# Designing a minibinder for RNA 2',3'-cyclic phosphodiesterase

The target is RNA 2',3'-cyclic phosphodiesterase from Mycoplasmatota.

Target sequence: MRLFIGVELAEDVKSILENYQNTLKQESYRGNYSRKENLHLTLFFIGETSADDLSLWEGIISDVAKRTSTFALELAGVNSFVRNRRHIVYVEVKKHKELLNLWDTLIKEINKRGINSQVGEYTSHITLAREAEFNKSFDEIKKGFVNLKLTSPVQDIILFESTRINGVLTYLPLKKEKLKLGE

Starting binder: MTKEEKKLKKAEEVLKKHPELVEYVESFEDLKDDVYMNPSLSQNELLILLDYIDEMIEKEKREKR

Predicted starting complex, target first:
């Protein structure tokens, strides 16, 4: 099983991001656009895991949830980085203290179980498209996006399976753990 | 050193720092999805791995024909 830990976006936020994807598609002649249901924020990539280890990871996210209060993600603008004219297009997520605290808490709980976690900075973004190619420069395309003050509530930490169902990339929520209400 | 050998060497250096990506790779398409997923990769690390993976996917397609 290929696992990761993440948070889901509010449904109205996913609809707004899908509209961003539709605008990007009008300017592109190819690209692999994330399905609306796959729009998310990853906190930690676990990788290949046996079914026997599911309870370990469920316990980790349960303990994180007990220590973390709900908050809101602040979504910023649309940006990309390019590889051989192919863009990875994403929504920037503000690294506010609440998001960084959630990530730090998760890393600490993982480390308590003797699992080697990645050392380094947390890179957070919501992927809209992979390998998109555009008819004009992305600097011009990016100007067409309104910088909306868009927020999405974070109410759960989720253990996902990344799998393919009939060739379609699918992220299945295996376990959701509710965060604490406000402190 | 060939262009392909340079890509492999760069990718090996990145993969040493990210053991979660190599331990259970069943296909290069799955590895590509995992690389896009992993928030611990820097932009440069992501680009290095994607260049390598794309070459390996293309190589596999040629060998299967």
């Amino acid at each position: 099983m290929r696992l990761f830990i993440g948070v889901e976006l509010a449904e109205d936020v996913k609809s707004i991001l899908e509209n961003y994807q539709n605008t990007l598609k009008q300017e592109s002649y190819r690209g692999n656009y994330s399905r609306k249901e796959n729009l998310h924020l990853t906190l930690f990539f676990i990788g290949e895991t046996s079914a026997d280890d599911l309870s370990l990871w469920e316990g980790i996210i349960s303990d994180v949830a007990k220590r973390t209060s709900t908050f809101a993600l602040e979504l910023a603008g649309v940006n990309s980085f390019v590889r051989n004219r192919r863009h990875i297009v994403y929504v920037e997520v503000k690294k506010h203290k609440e998001l960084l605290n959630l990530w730090d808490t998760l890393i600490k709980e993982i480390n308590k179980r003797g699992i080697n976690s990645q050392v380094g900075e947390y890179t957070s973004h919501i992927t809209l498209a992979r390998e998109a190619e555009f008819n004009k420069s992305f600097d011009e395309i990016k100007k067409g996006f309104v910088n909306l003050k868009l927020t999405s509530p974070v109410q759960d930490i989720i253990l996902f399976e990344s799998t393919r169902i009939n060739g379609v990339l699918t992220y299945l929520p295996l376990k959701k753990e509710k965060l604490k209400l406000g402190e | 050193m060939t262009k392909e050998e340079k890509k492999l060497k760069k990718a090996e250096e990145v993969l040493k720092k990210h053991p979660e990506l190599v331990e259970y790779v069943e296909s290069f398409e799955d590895l590509k999805d995992d690389v896009y997923m992993n928030p611990s990769l820097s932009q440069n690390e992501l680009l290095i791995l994607l260049d390598y993976i794309d070459e390996m996917i293309e190589k596999e397609k040629r060998e299967k024909r």

All structures and binding outcomes here are computed by a model, not measured.

## The central loop and flanking helices

Are Asp30 to Gln, Ser40 to Leu, Gln43 to Glu and Ile53 to Val predicted to make a better binder? Binder Asp30 salt-bridges target Arg2, loop residue Ser40 hydrogen-bonds target Gln118, Gln43 touches target Phe81, and Ile53 has no steady partner.

Result: Yes, predicted binding improves, and all four carry forward. Gln30 and Glu43 keep their partners, though the salt bridge goes. Leu40 spreads across target Gln118, Val119, Gly120 and Tyr122. That broader packing may help, but no mutation is tested alone.

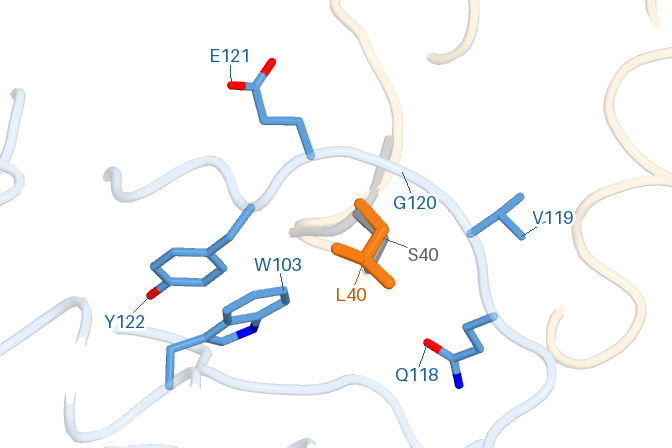
Ser40 to Leu beside target Gln118 to Tyr122, with the old side chain gray, the new one orange and target residues blue. Throughout, dashed lines are the polar contacts of just the one model drawn; a bond that most other predictions lack is treated as absent in the text.

Might a variant with Gln30 to Asp, Glu43 to Trp, Leu50 to Tyr and Asp51 to Tyr be expected to bind more poorly? These helical binder positions meet target Arg2, Phe81 and, for the last two, Arg83.

Result: Yes, far poorer binding is expected, with no reliable placement on the target. Three bulky aromatics may crowd the third helix's binding face.

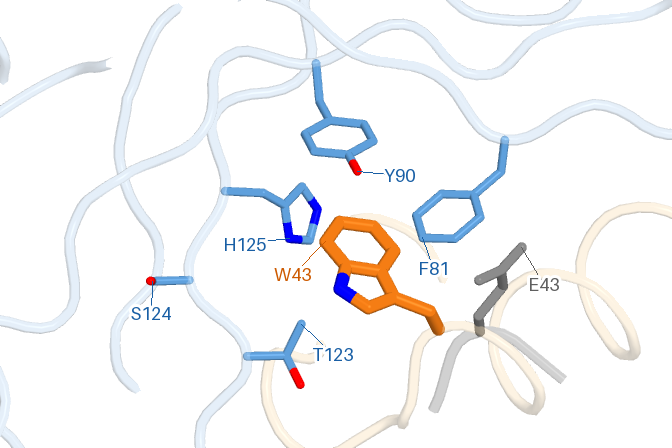
Glu43 to Trp near target Phe81 and Tyr90.

Gain, loss or no change from Tyr36 to Phe, Met37 to Glu, Pro39 to Asp and Leu40 to Glu? In order, these binder residues contact target Ile88 and Arg130; Phe4, His40, Thr42, Phe45 and Tyr171; Thr42, Tyr122 and Thr123; and the Gln118 loop.

Result: A large predicted loss, leaving the binding mode uncertain. Clustering three acids where nonpolar side chains packed may be too costly.

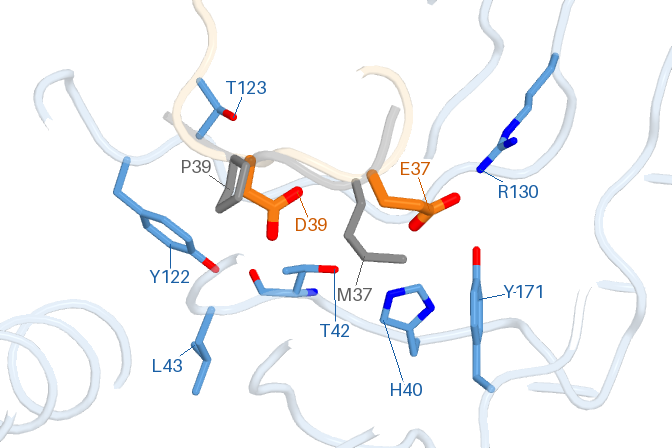
Met37 to Glu and Pro39 to Asp, overlaid on the earlier pose near target His40, Thr42 and Tyr122.

## The loop beside target Arg2

Would you keep or drop Tyr24 to Gly? This binder loop residue rests against target Glu48.

Result: Keep it; predicted binding improves, making this the best design so far. Gly24 only grazes the target, but the binder's Leu21 backbone gains a hydrogen bond to target Arg2. Removing the ring probably lets the loop settle closer.

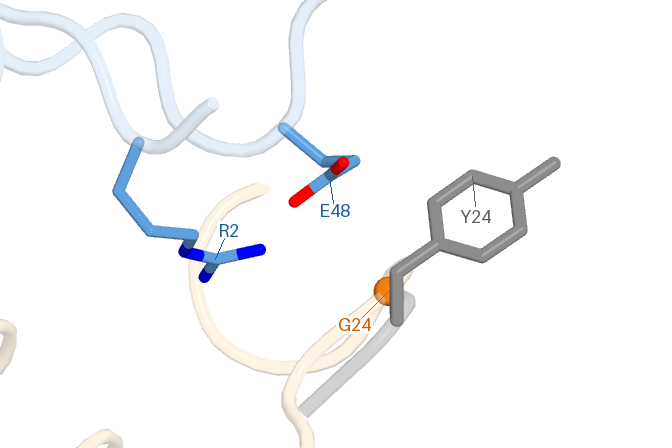
Tyr24 to Gly near target Arg2 and Glu48.

Is Gly24 to Phe predicted to make a better binder? The binder's glycine lies at the edge of target Arg2 and Glu48.

Result: No, a worse one is predicted. Phe24 reaches target Glu48, but binder Glu20, Leu21 and Glu23 lose their backbone hydrogen bonds to Arg2. Like tyrosine, it seems to obstruct the loop.

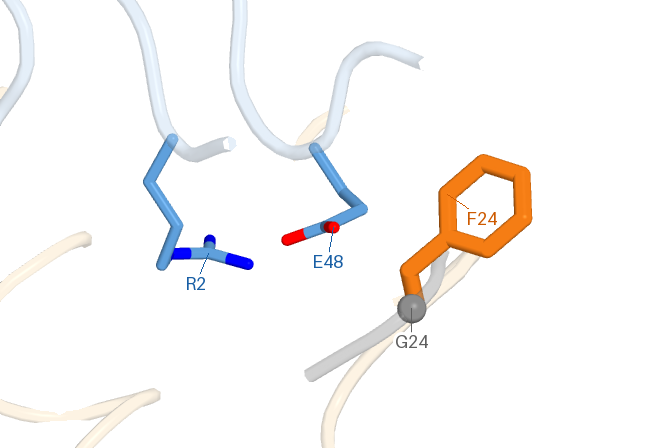
Gly24 to Phe near target Arg2 and Glu48.

## Around target Phe45 and Thr42

Might the Met37 to Glu variant be expected to bind more poorly? On the binder's second helix, Met37 nestles among target Phe4, His40, Thr42, Phe45 and Tyr171.

Result: No; predicted binding is similar, and Met37 stays for now. Glutamate retains much of the packing and hydrogen-bonds target His40, Thr42 and Tyr171, which plausibly offsets the cost of burying a charge.

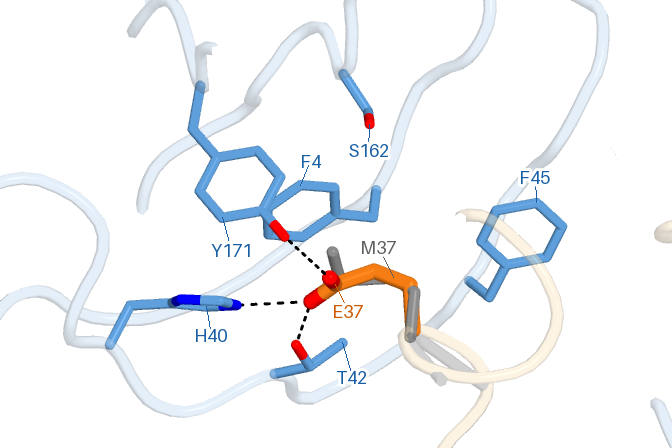
Met37 to Glu among target Phe4, His40, Thr42, Phe45 and Tyr171.

Gain, loss or no change from Glu20 to Lys, Asp34 to Asn, Leu50 to Ser and Asp51 to Glu? Binder Glu20 and Asp34 both engage target Arg2 and Phe45, while Leu50 and Asp51 meet target Arg83.

Result: A predicted loss. Asn34 keeps only a hydrogen bond to target Arg2, Ser50 leaves Arg83, and Glu51 preserves its salt bridge. Less negative charge near Arg2 may contribute.

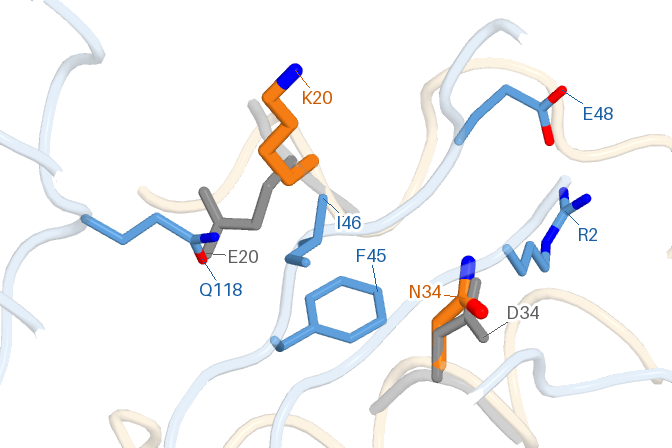
Glu20 to Lys and Asp34 to Asn near target Arg2, Phe45 and Gln118.

Would you keep or drop Pro39 to Val? In the binder's central loop, Pro39 sits against target Thr42 and Tyr122, and its backbone hydrogen-bonds target Thr123.

Result: Drop it; predicted binding suffers. Valine makes the same contacts, so they do not explain the loss. Binder Asn38 slips off target Phe45, suggesting that proline's rigidity positions its neighbors.

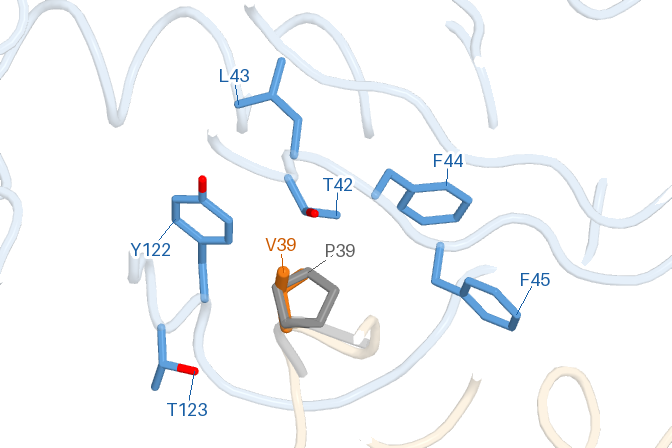
Pro39 to Val near target Thr42, Tyr122 and Thr123.

Are Glu20 to Ser, Asp34 to Glu, Met37 to Glu and Pro39 to Ser predicted to make a better binder? The first three binder residues all touch target Phe45, and Pro39 holds target Thr123.

Result: No, a far worse one is predicted. Ser39 has no steady contact, and Glu37 leaves target Phe45 for a salt bridge with Arg130. Since Glu37 alone is tolerated, losing proline is a plausible contributor.

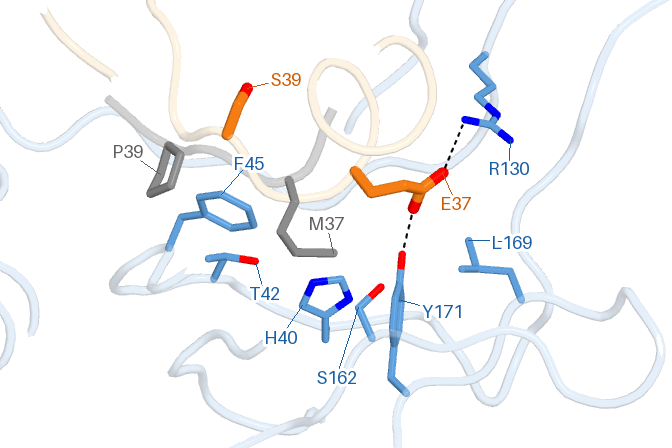
Met37 to Glu and Pro39 to Ser near target Thr42, Phe45, Arg130 and Tyr171.

Might a variant with Asp34 to Tyr, Tyr36 to Phe, Pro39 to Asp and Asp51 to Ala be expected to bind more poorly? The binder's aspartates pair with target Arg2 and Arg83, Tyr36 hydrogen-bonds target Glu131, and Pro39 meets target Thr123.

Result: Yes, much poorer binding is expected. The binder shifts, and Asp39 finds polar partners including target His40, Thr42 and Arg130. These apparently cannot replace the original salt bridges and loop fit.

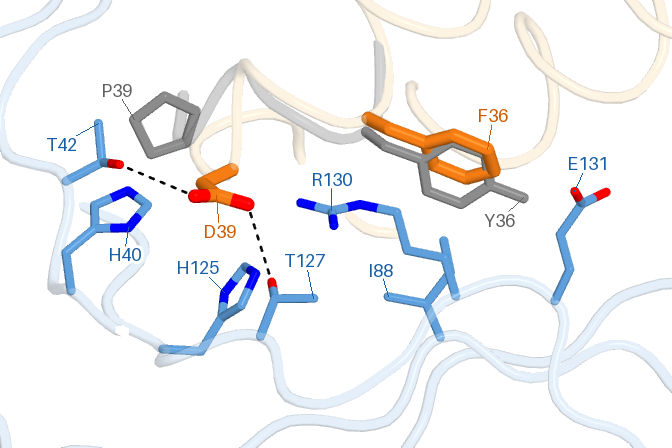
Pro39 to Asp and Tyr36 to Phe near target His40, Thr42 and Arg130, with the old binder overlaid on the new pose.

Gain, loss or no change from Glu20 to His, Val25 to Asp, Asn38 to Phe and Asp54 to His? Binder Glu20 and Asn38 flank target Phe45, Val25 brushes target Arg2, and Asp54 salt-bridges target Arg83 and Arg86.

Result: A large predicted loss, with no dependable complex to inspect. Removing Asp54's charge or crowding Phe45 could be responsible.

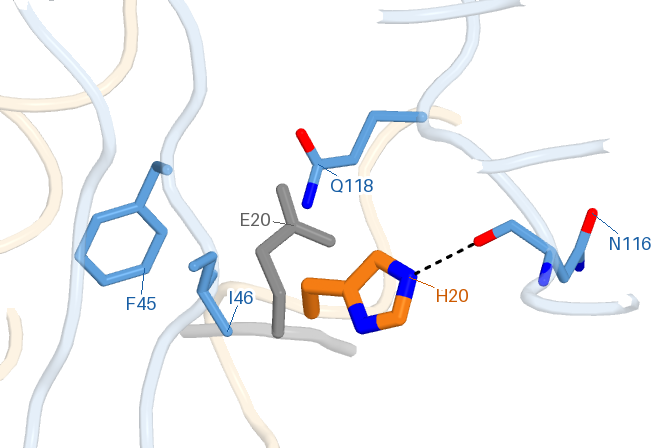
Glu20 to His near target Phe45 and Gln118.

Would you keep or drop Glu29 to Arg, Met37 to Glu, Asn38 to Gln and Asn44 to Glu? Binder Met37 and Asn38 lie against target Phe45; the other two lack steady contacts.

Result: Keep them; predicted binding improves, and this becomes the best design so far. Glu37 again hydrogen-bonds target His40, Thr42 and Tyr171, while the longer Gln38 reaches target Gln118. Arg29 touches target Arg164 despite their like charges, and Glu44 has no steady partner. Glu37 alone changed little, so the gain probably involves the other mutations.

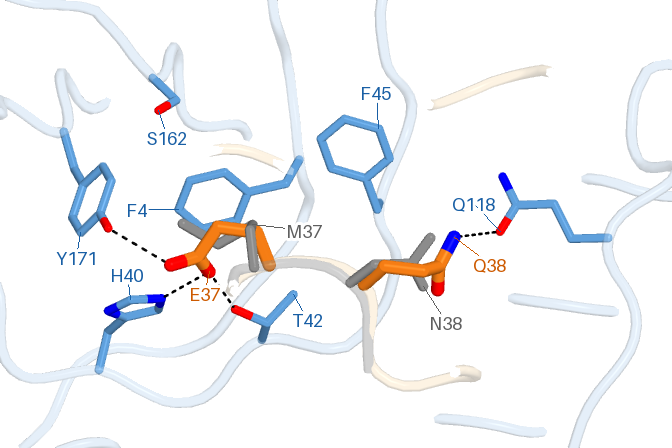
Met37 to Glu and Asn38 to Gln near target His40, Thr42, Phe45, Gln118 and Tyr171.

## The Phe81 patch and the interface rim

Is Glu43 to Gly predicted to make a better binder? Glu43, on the binder's third helix, leans on target Phe81.

Result: No, it is predicted to be no different, so Glu43 stays. Glycine hardly reaches target Phe81, but binder Leu47 now does, perhaps compensating.

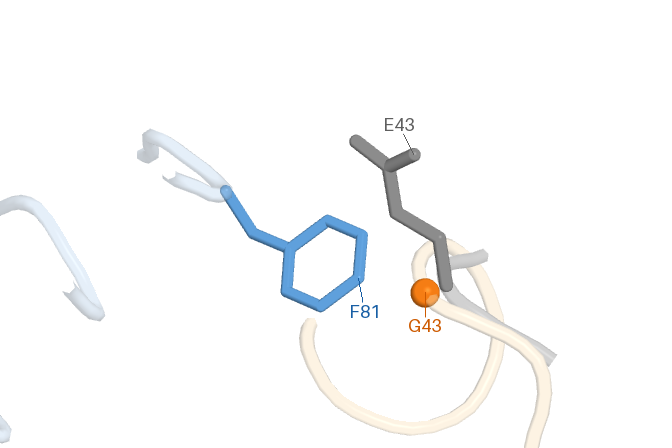
Glu43 to Gly beside target Phe81.

Might a variant with Glu20 to Trp, Gln30 to Leu, Lys32 to Tyr and Leu47 to Tyr be expected to bind more poorly? These binder residues meet target Phe45, Arg2, Glu131 and Arg83, respectively.

Result: Yes, far poorer binding is expected. Tyr47 adds contacts, but Trp20 lacks the backbone bond to target Arg2, Leu30 nearly loses Arg2, and Tyr32 cannot salt-bridge Glu131. Added bulk seems a poor trade for these interactions.

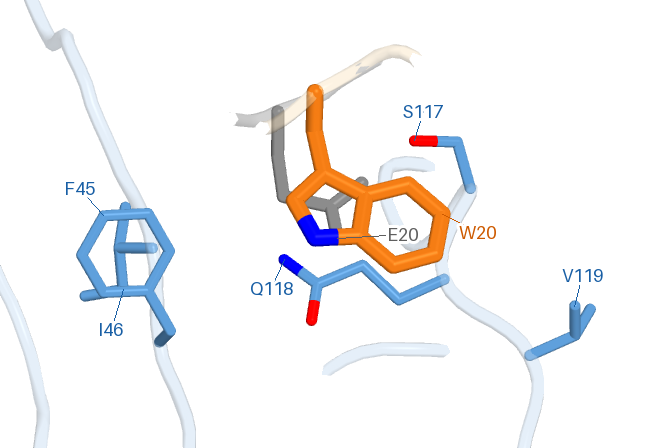
Glu20 to Trp near target Phe45 and Gln118.

Gain, loss or no change from Glu20 to Lys, Asp33 to Pro, Leu40 to Val and Glu43 to Asp? Binder Glu20 touches target Phe45, Asp33 salt-bridges target Arg130 and Arg164, Leu40 covers the target's Gln118 loop, and Glu43 meets target Phe81.

Result: A large predicted loss, with no convincing docked arrangement. Pro33 removes a well-paired charge and may distort the second helix, though its share is unknown.

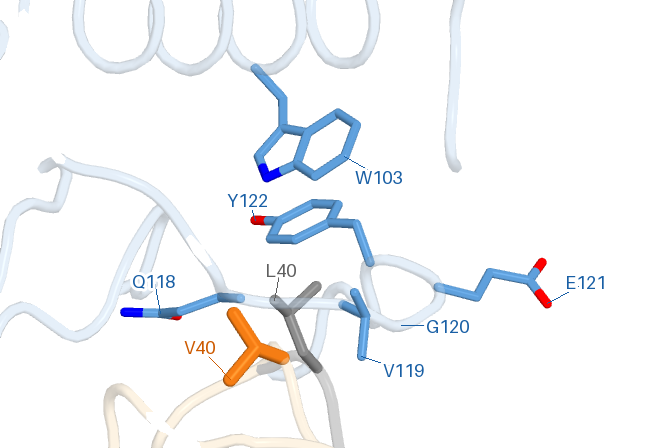
Leu40 to Val, overlaid on the earlier pose beside target Gln118 to Tyr122.

Would you keep or drop Glu43 to Asp alone? The binder's glutamate rests on target Phe81.

Result: Drop it; predicted binding suffers. Aspartate still touches Phe81, and glycine was tolerated, so local packing does not explain this. Binder Asp33 loses its salt bridge to target Arg130, hinting at a wider adjustment.

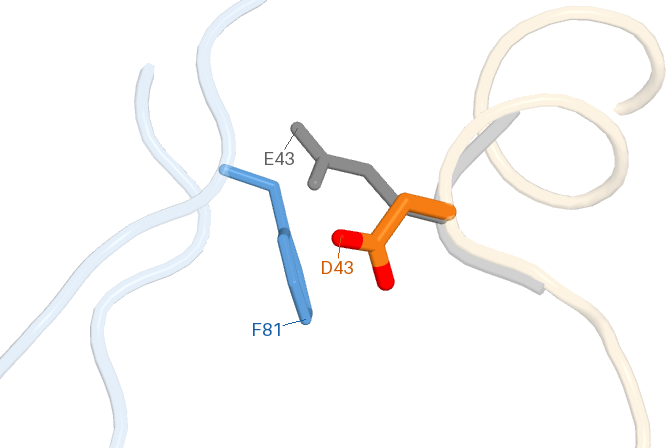
Glu43 to Asp beside target Phe81.

Is Leu47 to Phe predicted to make a better binder? This third-helix binder residue lies against target Arg83.

Result: No, predicted binding is about the same, so Leu47 stays. The ring also reaches target Phe81, Val82 and Ile88, but binder Leu46 loses Phe81 and Asp33 loses its Arg130 salt bridge. The changes may cancel.

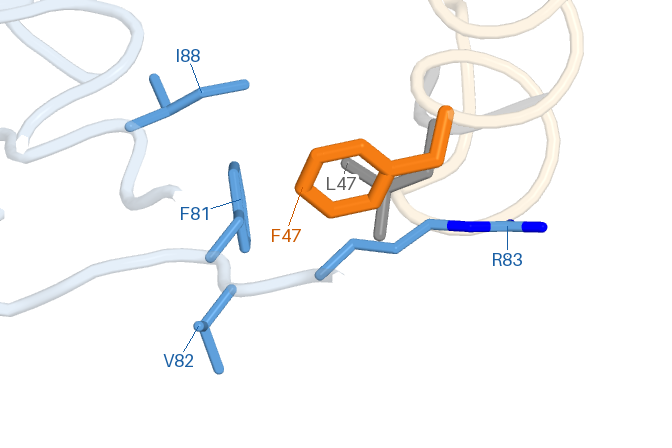
Leu47 to Phe among target Phe81, Val82, Arg83 and Ile88.

Might a variant with Glu20 to Trp, Glu23 to Leu, Gln30 to Pro and Leu41 to Phe be expected to bind more poorly? The first three binder residues contact target Arg2, and Leu41 skims target Thr123.

Result: Yes, much poorer binding is expected, and the model cannot place the binder confidently. Losing two acids and putting proline in a helix may disrupt the fit around Arg2.

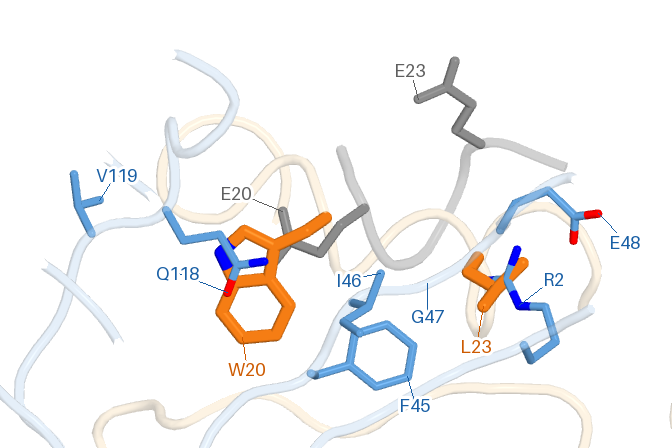
Glu20 to Trp and Glu23 to Leu, overlaid on the earlier pose near target Arg2, Phe45 and Glu48.

## What the target wants

The best design overall carries Tyr24 to Gly, Glu29 to Arg, Asp30 to Gln, Met37 to Glu, Asn38 to Gln, Ser40 to Leu, Gln43 to Glu, Asn44 to Glu and Ile53 to Val. It is predicted to bind far better than the start, with a confidently modelled interface.

Final binder: MTKEEKKLKKAEEVLKKHPELVEGVESFRQLKDDVYEQPLLSEEELLILLDYVDEMIEKEKREKR

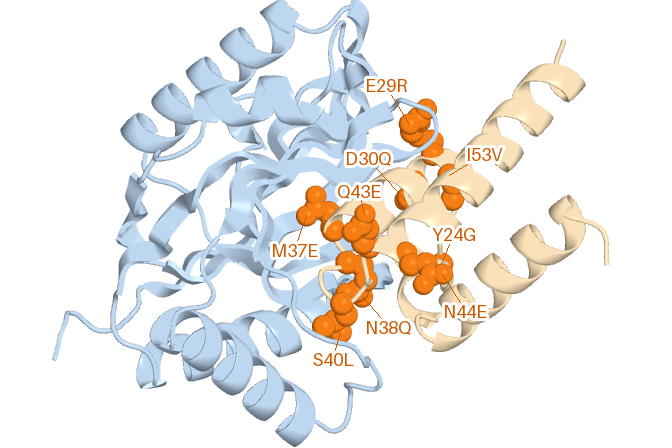
The final complex, with the target pale blue, the binder pale orange and side chains that differ from the start as orange spheres.

The predictions favor glycine at binder position 24, apparently freeing the nearby backbone to engage target Arg2, and proline at 39 against target Thr42 and Tyr122. Binder position 37 accepts methionine or hydrogen-bonding glutamate. Gln38 and Leu40 suit the target's Gln118 loop, although both were tested only in combinations.

The favored designs also retain binder acids facing target arginines: Asp34 at Arg2, Asp33 at Arg130 and Arg164, and Asp51 and Asp54 at Arg83. Binder Tyr36, Leu46, Leu47 and Leu50 supply packing around target Ile88, Phe81 and Arg83, where a larger ring at 47 brings no predicted gain.

The predictions argue against aromatics at binder position 24, aspartate at 43 and replacing Pro39. Less directly, they disfavor replacing Glu20, removing the paired acids, adding helical prolines or introducing several bulky residues together.